The target was a YCII-related domain-containing protein from Alphaproteobacteria.

Target sequence: MADKRFMYIYHGGSDMRQPETDEARNAEMARWQSWMDGIRDHIADEGAPAGKSHTVSRDGVAHDGGPNPVFGYTLVNATDIDEAIAMAKDCPMVLDGGSIEVCEAMQM

Starting nanobody binder, numbered sequentially along the chain: QVQLVESGGGMVQPGGSLRLSCAASGFTFSNSGMSWVRRAPGKGPEWVSTIGIGPDDTSYADSVKGRFTISRDNAKNTLYLQMNSLKPEDTALYYCARNLFPDYPGALSHWGQGTQVTVSS

This is the structural model for those sequences.
């Protein structure tokens, strides 16, 4: 397998649905487990959650997480960007209104 | 590597109490939300309780509310579940789990091996 590595950068927002009942939470947990199981052989680094992000620019520091806050990351191995995107499409975060930024972590 | 090791399970009579512990390593424990999940015989996983970064950021399944208390000791990298007034229906394998995102419920990135709780006469 080609050793291309991709970053999944998880973005949530104020529009993401939250489970309000035990049944909804258990269903969400089951969807996440199913997705993780399906991509398990592709996971290079399970990643970590991200704390509140801060944006440093020429104009100063914004402490509000920006318009598209980072919630965490995962690193996956895939043959190409198309495969990495295909795996990301079924992630419960995407289906619940968040997003995954997918880009290759090029090896120098 | 993330490791989660549960302990404190056992056999107890209805109405009894147990305290579960989960030793965490391989990540910054104080920055992670943590959860307890259980799996009863013949059933899928059931969420029990979650604690966020702060000690008051707790939530519970309706079936355990008022009987179970989740807590954490960040100095010891340990998660706890105090279980009181135990019922036969609480019989399950109890897992410690790390929340994948502190602000997004339902996603659990790492699970321990579980500790068995059996409530029977």
């Amino acid at each position: 397998m080609a050793d291309k590595r991709f970053m999944y950068i998880y973005h949530g927002g104020s529009d993401m649905r939250q489970p309000e009942t035990d049944e909804a939470r258990n269903a969400e947990m089951a969807r996440w487990q199913s997705w993780m199981d399906g991509i398990r052989d592709h996971i290079a680094d399970e990643g970590a959650p991200a704390g509140k992000s801060h944006t440093v620019s020429r104009d100063g520091v914004a402490h509000d997480g920006g318009p598209n806050p980072v919630f965490g990351y995962t690193l996956v191995n895939a043959t190409d960007i198309d495969e990495a995107i295909a795996m990301a499409k079924d992630c419960p975060m995407v289906l619940d209104g968040g997003s995954i930024e997918v880009c290759e972590a090029m090896q120098m | 590597q993330v490791q989660l090791v549960e302990s404190g399970g056992g056999m107890v009579q209805p109405g009894g109490s147990l305290r579960l512990s989960c030793a965490a390593s391989g990540f910054t424990f104080s920055n992670s939300g943590m959860s307890w999940v259980r799996r009863a015989p013949g059933k899928g996983p059931e969420w029990v309780s979650t604690i966020g970064i702060g000690p008051d950021d707790t939530s519970y399944a309706d079936s355990v509310k008022g009987r179970f208390t989740i807590s954490r000791d960040n100095a010891k990298n340990t998660l706890y579940l105090q279980m009181n007034s135990l019922k036969p229906e609480d019989t399950a394998l109890y897992y410690c789990a790390r929340n994948l995102f502190p602000d997004y419920p339902g996603a659990l990135s790492h699970w321990g091996q579980g500790t068995q709780v059996t409530v029977s006469s």

All structures and outcomes here were computed rather than measured, so experiments might show different effects on binding.

## Round 1

R98T/F101L/Y104H was disfavored by the calculation relative to the start, which remained the running best. No reliable complex was predicted. In the starting binder, Phe101 lay against target Tyr10, Trp32, Phe71 and Met93, while Tyr104 hydrogen-bonded to target Glu28 and Asp96. Shrinking both of these CDR3 side chains may have loosened the fit.

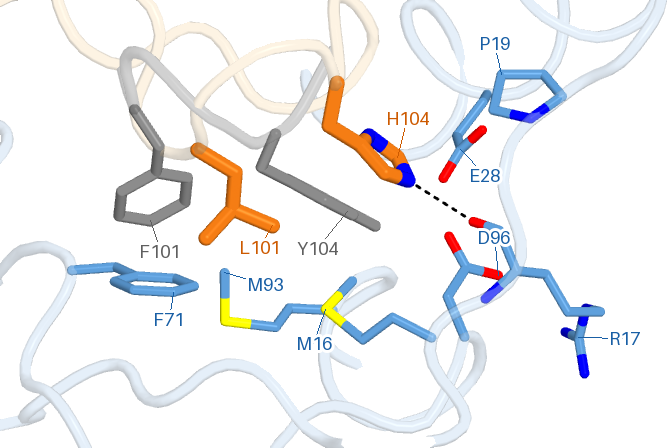
Y104H and F101L, with old side chains gray, new ones orange, and target residues including Met16, Glu28 and Phe71 blue. Each close-up shows one of several predicted models, with close polar atoms joined by dashes; the text goes by what most predictions agree on, which may be fewer bonds.

## Round 2

The calculation disfavored S32K/L100W/Y104D. Binder Leu100 and Tyr104 had both rested on target Trp32, where extra bulk or a buried charge could be costly. The variant could not be placed with confidence, so the cause stayed uncertain.

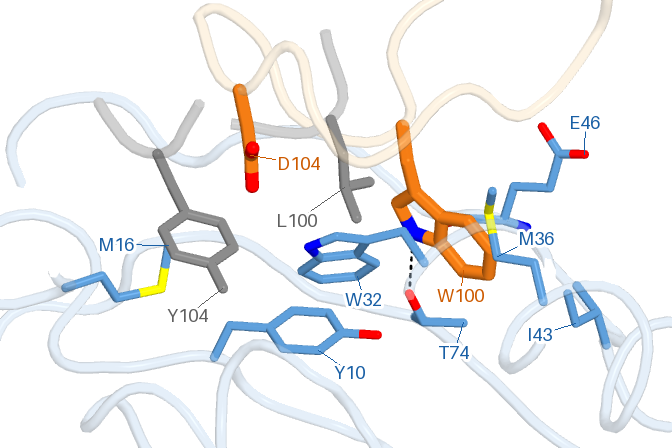
L100W and Y104D near target Met16, Trp32 and Met36.

## Round 3

F101H/L108V was neither favored nor disfavored, and like every later tie it was not kept. The more polar binder His101 retained only target Phe71 from the hydrophobic cluster. New contacts may have compensated, including a backbone hydrogen bond between binder Val108 and target Trp32, and a hydrogen bond from framework Arg39 to target Gln33.

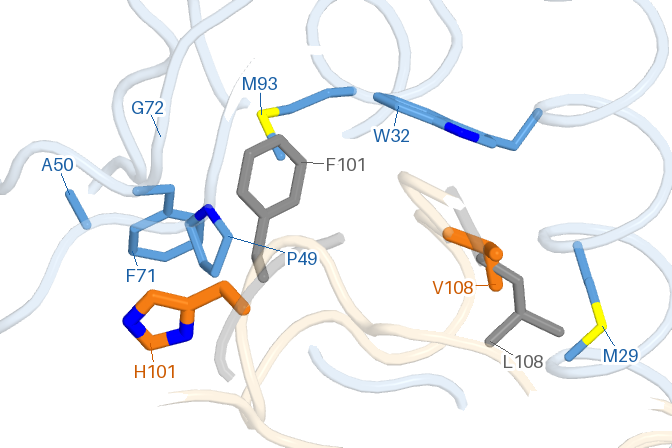
F101H and L108V with target Met29, Trp32 and Phe71.

## Round 4

R98Y/Y104V/L108Y was disfavored. It removed the hydrogen-bonding hydroxyl of binder Tyr104 and put a larger ring at 108, where leucine had met target Met29. Without a dependable structure, no single change could be blamed.

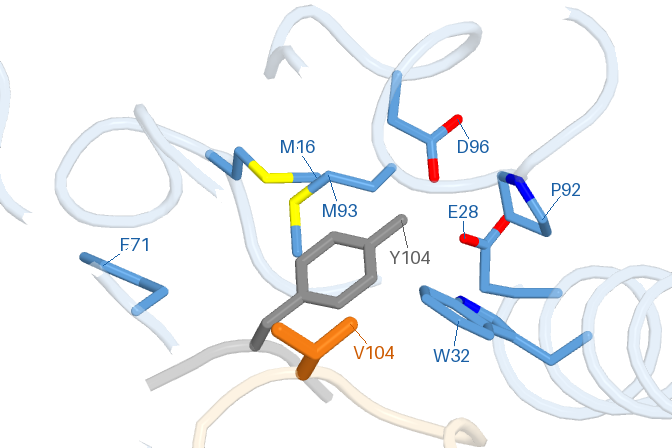
Y104V among target Met16, Glu28, Trp32 and Asp96.

## Round 5

The calculation was indifferent to Y104F/P105E. Binder Phe104 still touched target Met16 and Trp32, and Glu105 leaned against target Arg25. Phenylalanine cannot make tyrosine's side-chain hydrogen bonds, which suggested that they were dispensable in this setting.

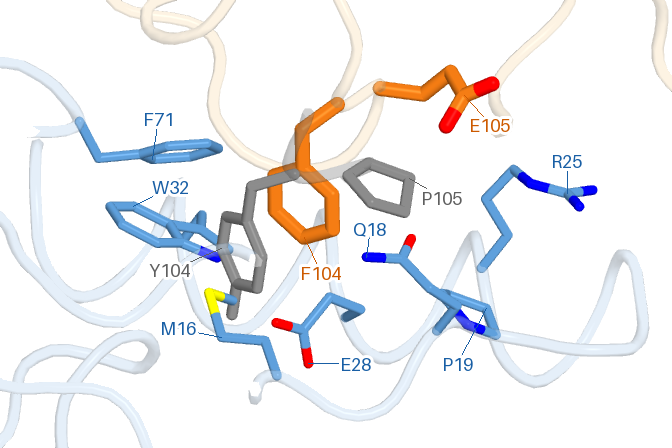
Y104F and P105E beside target Met16, Arg25 and Trp32.

## Round 6

S59T/G106I came out level with the running best. Binder position 59, in CDR2, made no lasting contact either way. Binder Gly106 had only grazed the target, whereas isoleucine reached target Pro19, Arg25, Glu28 and Met29. Losing the hydrogen bond from framework Trp111 to target Gln33 may have offset that gain.

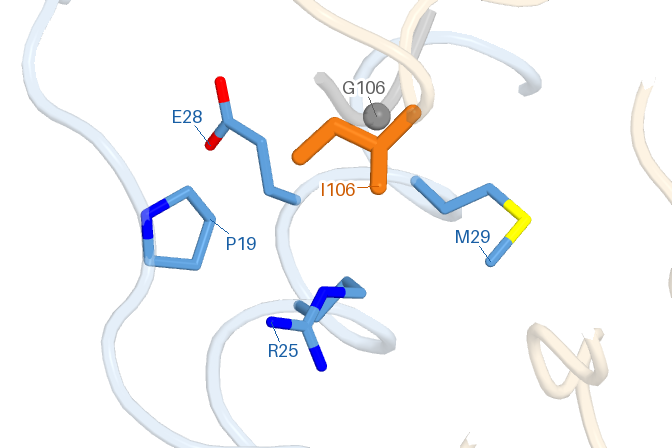
G106I with target Pro19, Arg25, Glu28 and Met29.

## Round 7

L100D/D103N/G106A made no clear difference. In the binder, Asp100 gave up leucine's contact with target Trp32, Asn103 hydrogen-bonded to the backbone of target Gly12, and Ala106 met target Glu28 and Met29. Gains and losses apparently balanced.

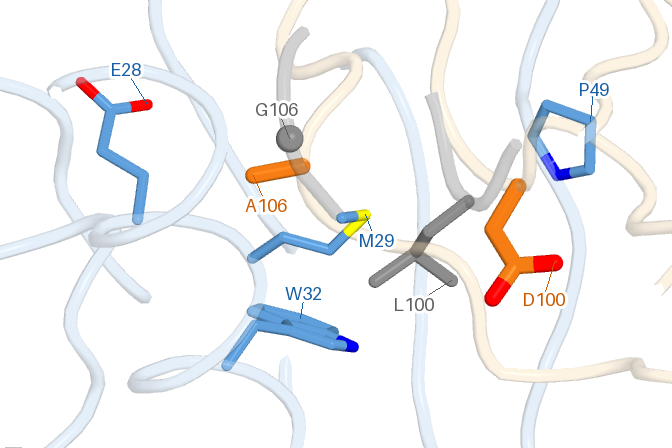
L100D and G106A near target Glu28, Met29, Trp32 and Pro49.

## Round 8

S32F/P105Q/H110K tied with the running best. Binder Phe32, in CDR1, reached target Pro49, and Gln105 hydrogen-bonded to target Arg25. Binder Lys110 replaced histidine's hydrogen bond to target Glu46 with a salt bridge. These plausible additions did not explain the lack of improvement.

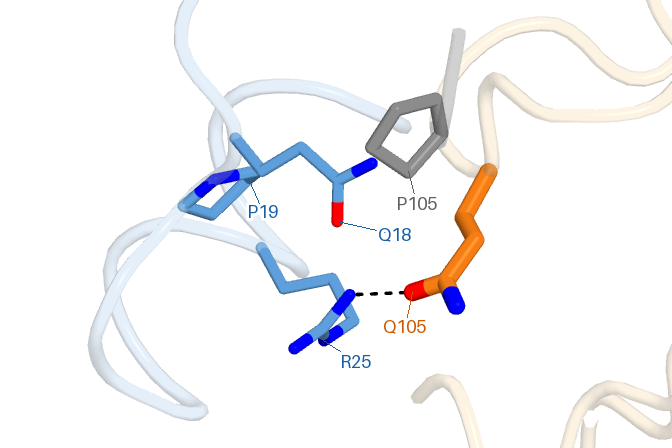
P105Q beside target Gln18, Pro19 and Arg25.

## Round 9

The calculation showed no preference for S59T/G106D. Binder Asp106 formed a salt bridge with target Arg25 but also sat near the negatively charged target Glu28, so attraction and repulsion may have cancelled. Binder Thr59 again had no stable partner.

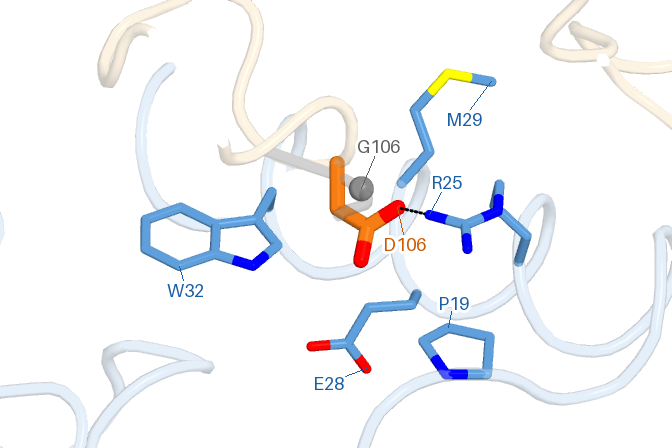
G106D with target Arg25, Glu28 and Met29.

## Round 10

F101K/P102F/P105N was disfavored by the calculation. No trustworthy binding arrangement emerged. A charged lysine at binder 101 probably suited the hydrophobic cluster poorly, although replacing two prolines could also have made CDR3 less rigid.

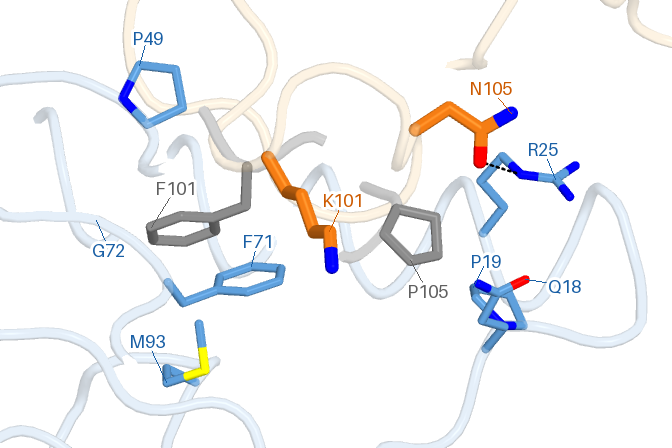
F101K and P105N near target Arg25, Phe71 and Met93.

## Round 11

T50S/Y104V was favored by the calculation and became the running best. Binder Val104 lacked tyrosine's hydrogen bonds but nestled against target Trp32, Phe71 and Met93, and binder Phe101 gained contact with target Pro49. Binder position 50, in CDR2, had no persistent target contact before or after. Hydrophobic packing by valine was a plausible cause, but the changes were not separated, and Y104V had also been part of the disfavored round 4.

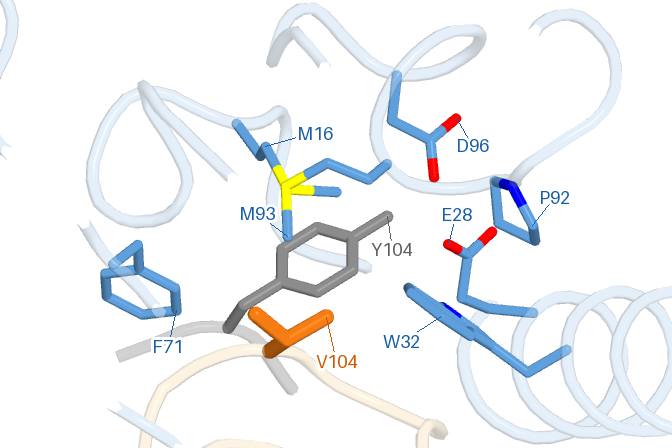
Y104V among target Trp32, Phe71 and Met93.

## Round 12

The calculation strongly favored P102L/V104Y/G106Y, which became the running best with Ser50 carried along. Where glycine had offered almost nothing, binder Tyr106 spread across target Pro19 and the helical residues Arg25, Glu28 and Met29. A broad ring can cover the nonpolar stems of such side chains without adding charge.

The restored binder Tyr104 lay against target Met16 and Trp32 and hydrogen-bonded to target Glu28 and the Arg17 backbone. Binder Leu102 kept proline's contact with target Pro49. In the framework, Asp62 gained a salt bridge with target Arg25, and Ser63 a backbone hydrogen bond with target Asp22. The credit belonged to the three changes together.

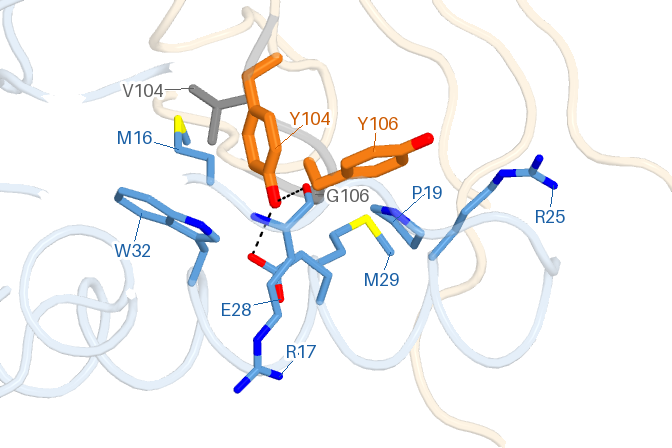
V104Y and G106Y with target Met16, Pro19, Arg25, Glu28 and Trp32.

## Round 13

L102M/Y106E was strongly disfavored against the new running best. Binder Met102 still touched target Pro49, and Glu106 kept tyrosine's partners while forming a salt bridge with target Arg25. However, binder Asp62 lost its own bridge to that arginine, and Ser63 its bond to target Asp22. The two acidic side chains may have competed for one positive charge.

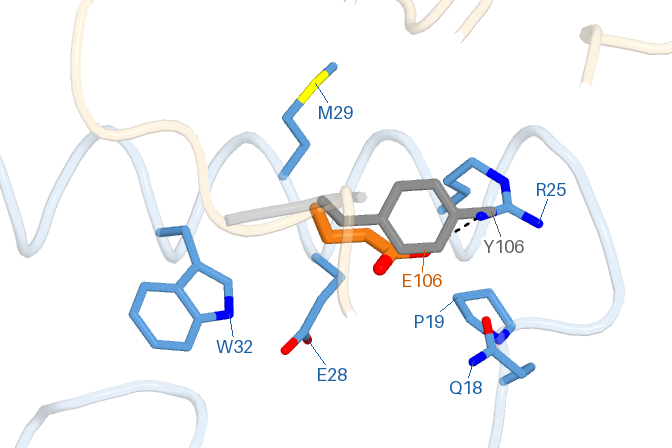
Y106E beside target Pro19, Arg25 and Glu28.

## Round 14

N31M/Y106L/A107M was heavily disfavored. Binder Leu106 did not reach target Met29 as tyrosine had. Binder Met107 kept alanine's contact with target Trp32, and position 31 in CDR1 remained marginal. Reduced coverage of the helix may have mattered, but the contacts hardly explained so large a drop.

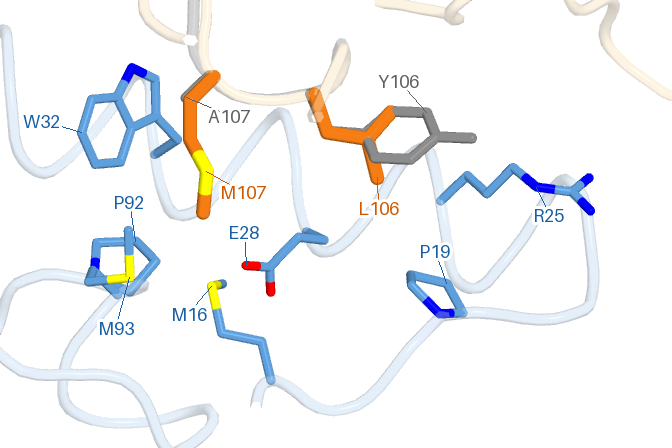
Y106L and A107M near target Pro19, Arg25, Glu28 and Trp32.

## Round 15

The calculation disfavored L102E/Y104R. Binder Arg104 made salt bridges with target Glu28 and Asp96 but gave up the ring's packing against target Met16 and Trp32. Binder Glu102 only skimmed target Pro49. The charge pairs apparently did not repay the lost nonpolar contact.

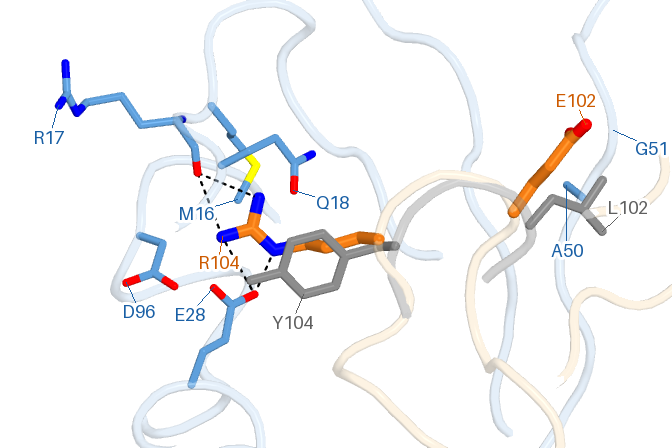
Y104R and L102E with target Arg17, Glu28, Ala50 and Asp96.

## Round 16

F101R/Y104N was disfavored by a wide margin. Binder Phe101 had contacted target Tyr10, Met16, Trp32, Phe71, Gly72 and Met93, of which arginine kept only Met93. The short binder Asn104 merely brushed target Trp32. Replacing both rings with polar groups probably stripped the interface of much of its hydrophobic core.

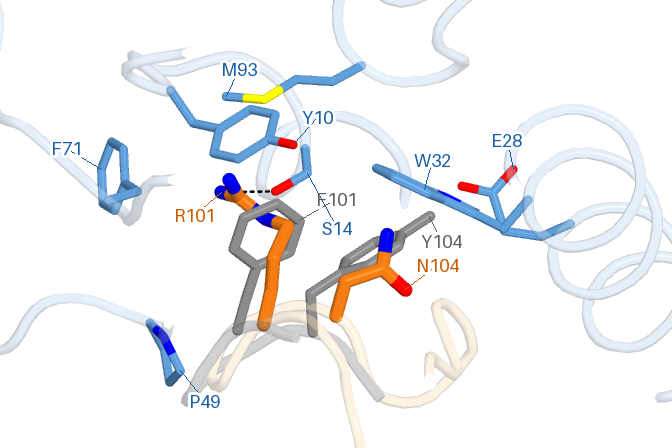
F101R and Y104N among target Tyr10, Trp32, Phe71 and Met93.

## Round 17

The calculation strongly disfavored F101I/L102F. Binder Ile101 stayed in the hydrophobic cluster but lost target Met16 and Gly72. Binder Phe102 traded packing against target Pro49 for a hydrogen bond between its backbone and that of target Phe71. Both new residues were nonpolar, which suggested that shape mattered as well as hydrophobicity.

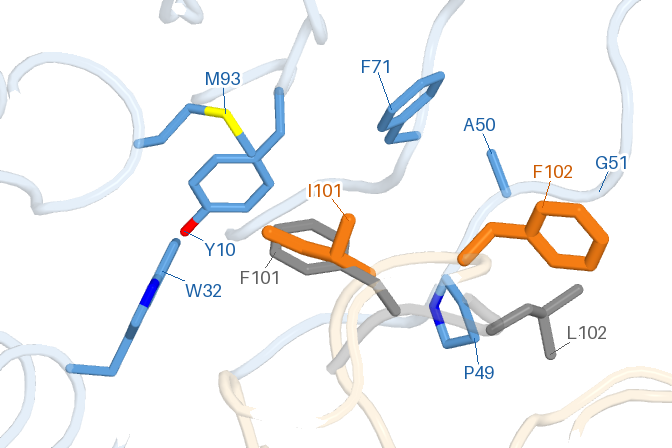
F101I and L102F near target Tyr10, Trp32, Pro49 and Phe71.

## The overall best

The round 12 design ranked highest and was strongly favored over the start, from which it differed by T50S/P102L/G106Y. Its interface was predicted with moderate confidence.

Final sequence: QVQLVESGGGMVQPGGSLRLSCAASGFTFSNSGMSWVRRAPGKGPEWVSSIGIGPDDTSYADSVKGRFTISRDNAKNTLYLQMNSLKPEDTALYYCARNLFLDYPYALSHWGQGTQVTVSS

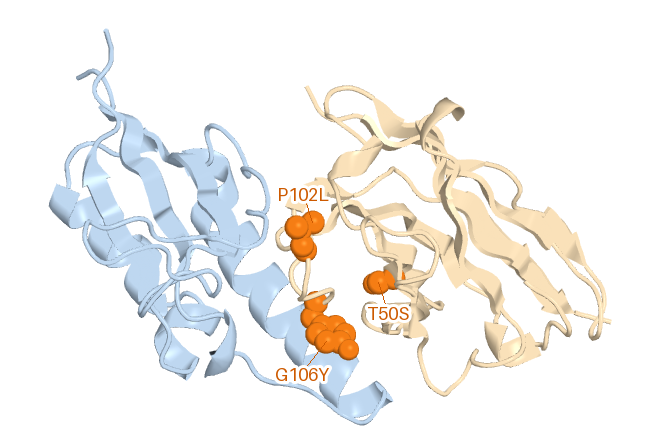
The final complex, with the target pale blue, the binder pale orange, and the side chains that differ from the start as orange spheres.

## What the predictions favored

The predictions favored a CDR3 that covered two neighboring target surfaces with uncharged side chains. The first was the hydrophobic cluster around target Trp32, Phe71 and Met93, best served by phenylalanine at binder 101, although histidine was tolerated in one combination. Binder 104 held tyrosine in the best design, but phenylalanine and valine also appeared in tied or favored variants, so packing seemed more important there than hydrogen bonding.

The second surface comprised target Pro19, Arg25, Glu28 and Met29. The best combination covered it with binder Tyr106, while Leu102 lay against target Pro49. Variants with isoleucine, alanine or aspartate at 106 only matched the glycine design, and those with leucine or glutamate fell far below the tyrosine design. Around this core, binder Trp47 and Asp62 engaged target Arg25, while binder His110 and Trp111 hydrogen-bonded to target Glu46 and Gln33, respectively.

Because changes always came in groups, these preferences remained inferences. Within that limit, the predictions argued against charged or aliphatic residues at binder 101, charged or small polar residues at 104, and giving up nonpolar packing for a salt bridge.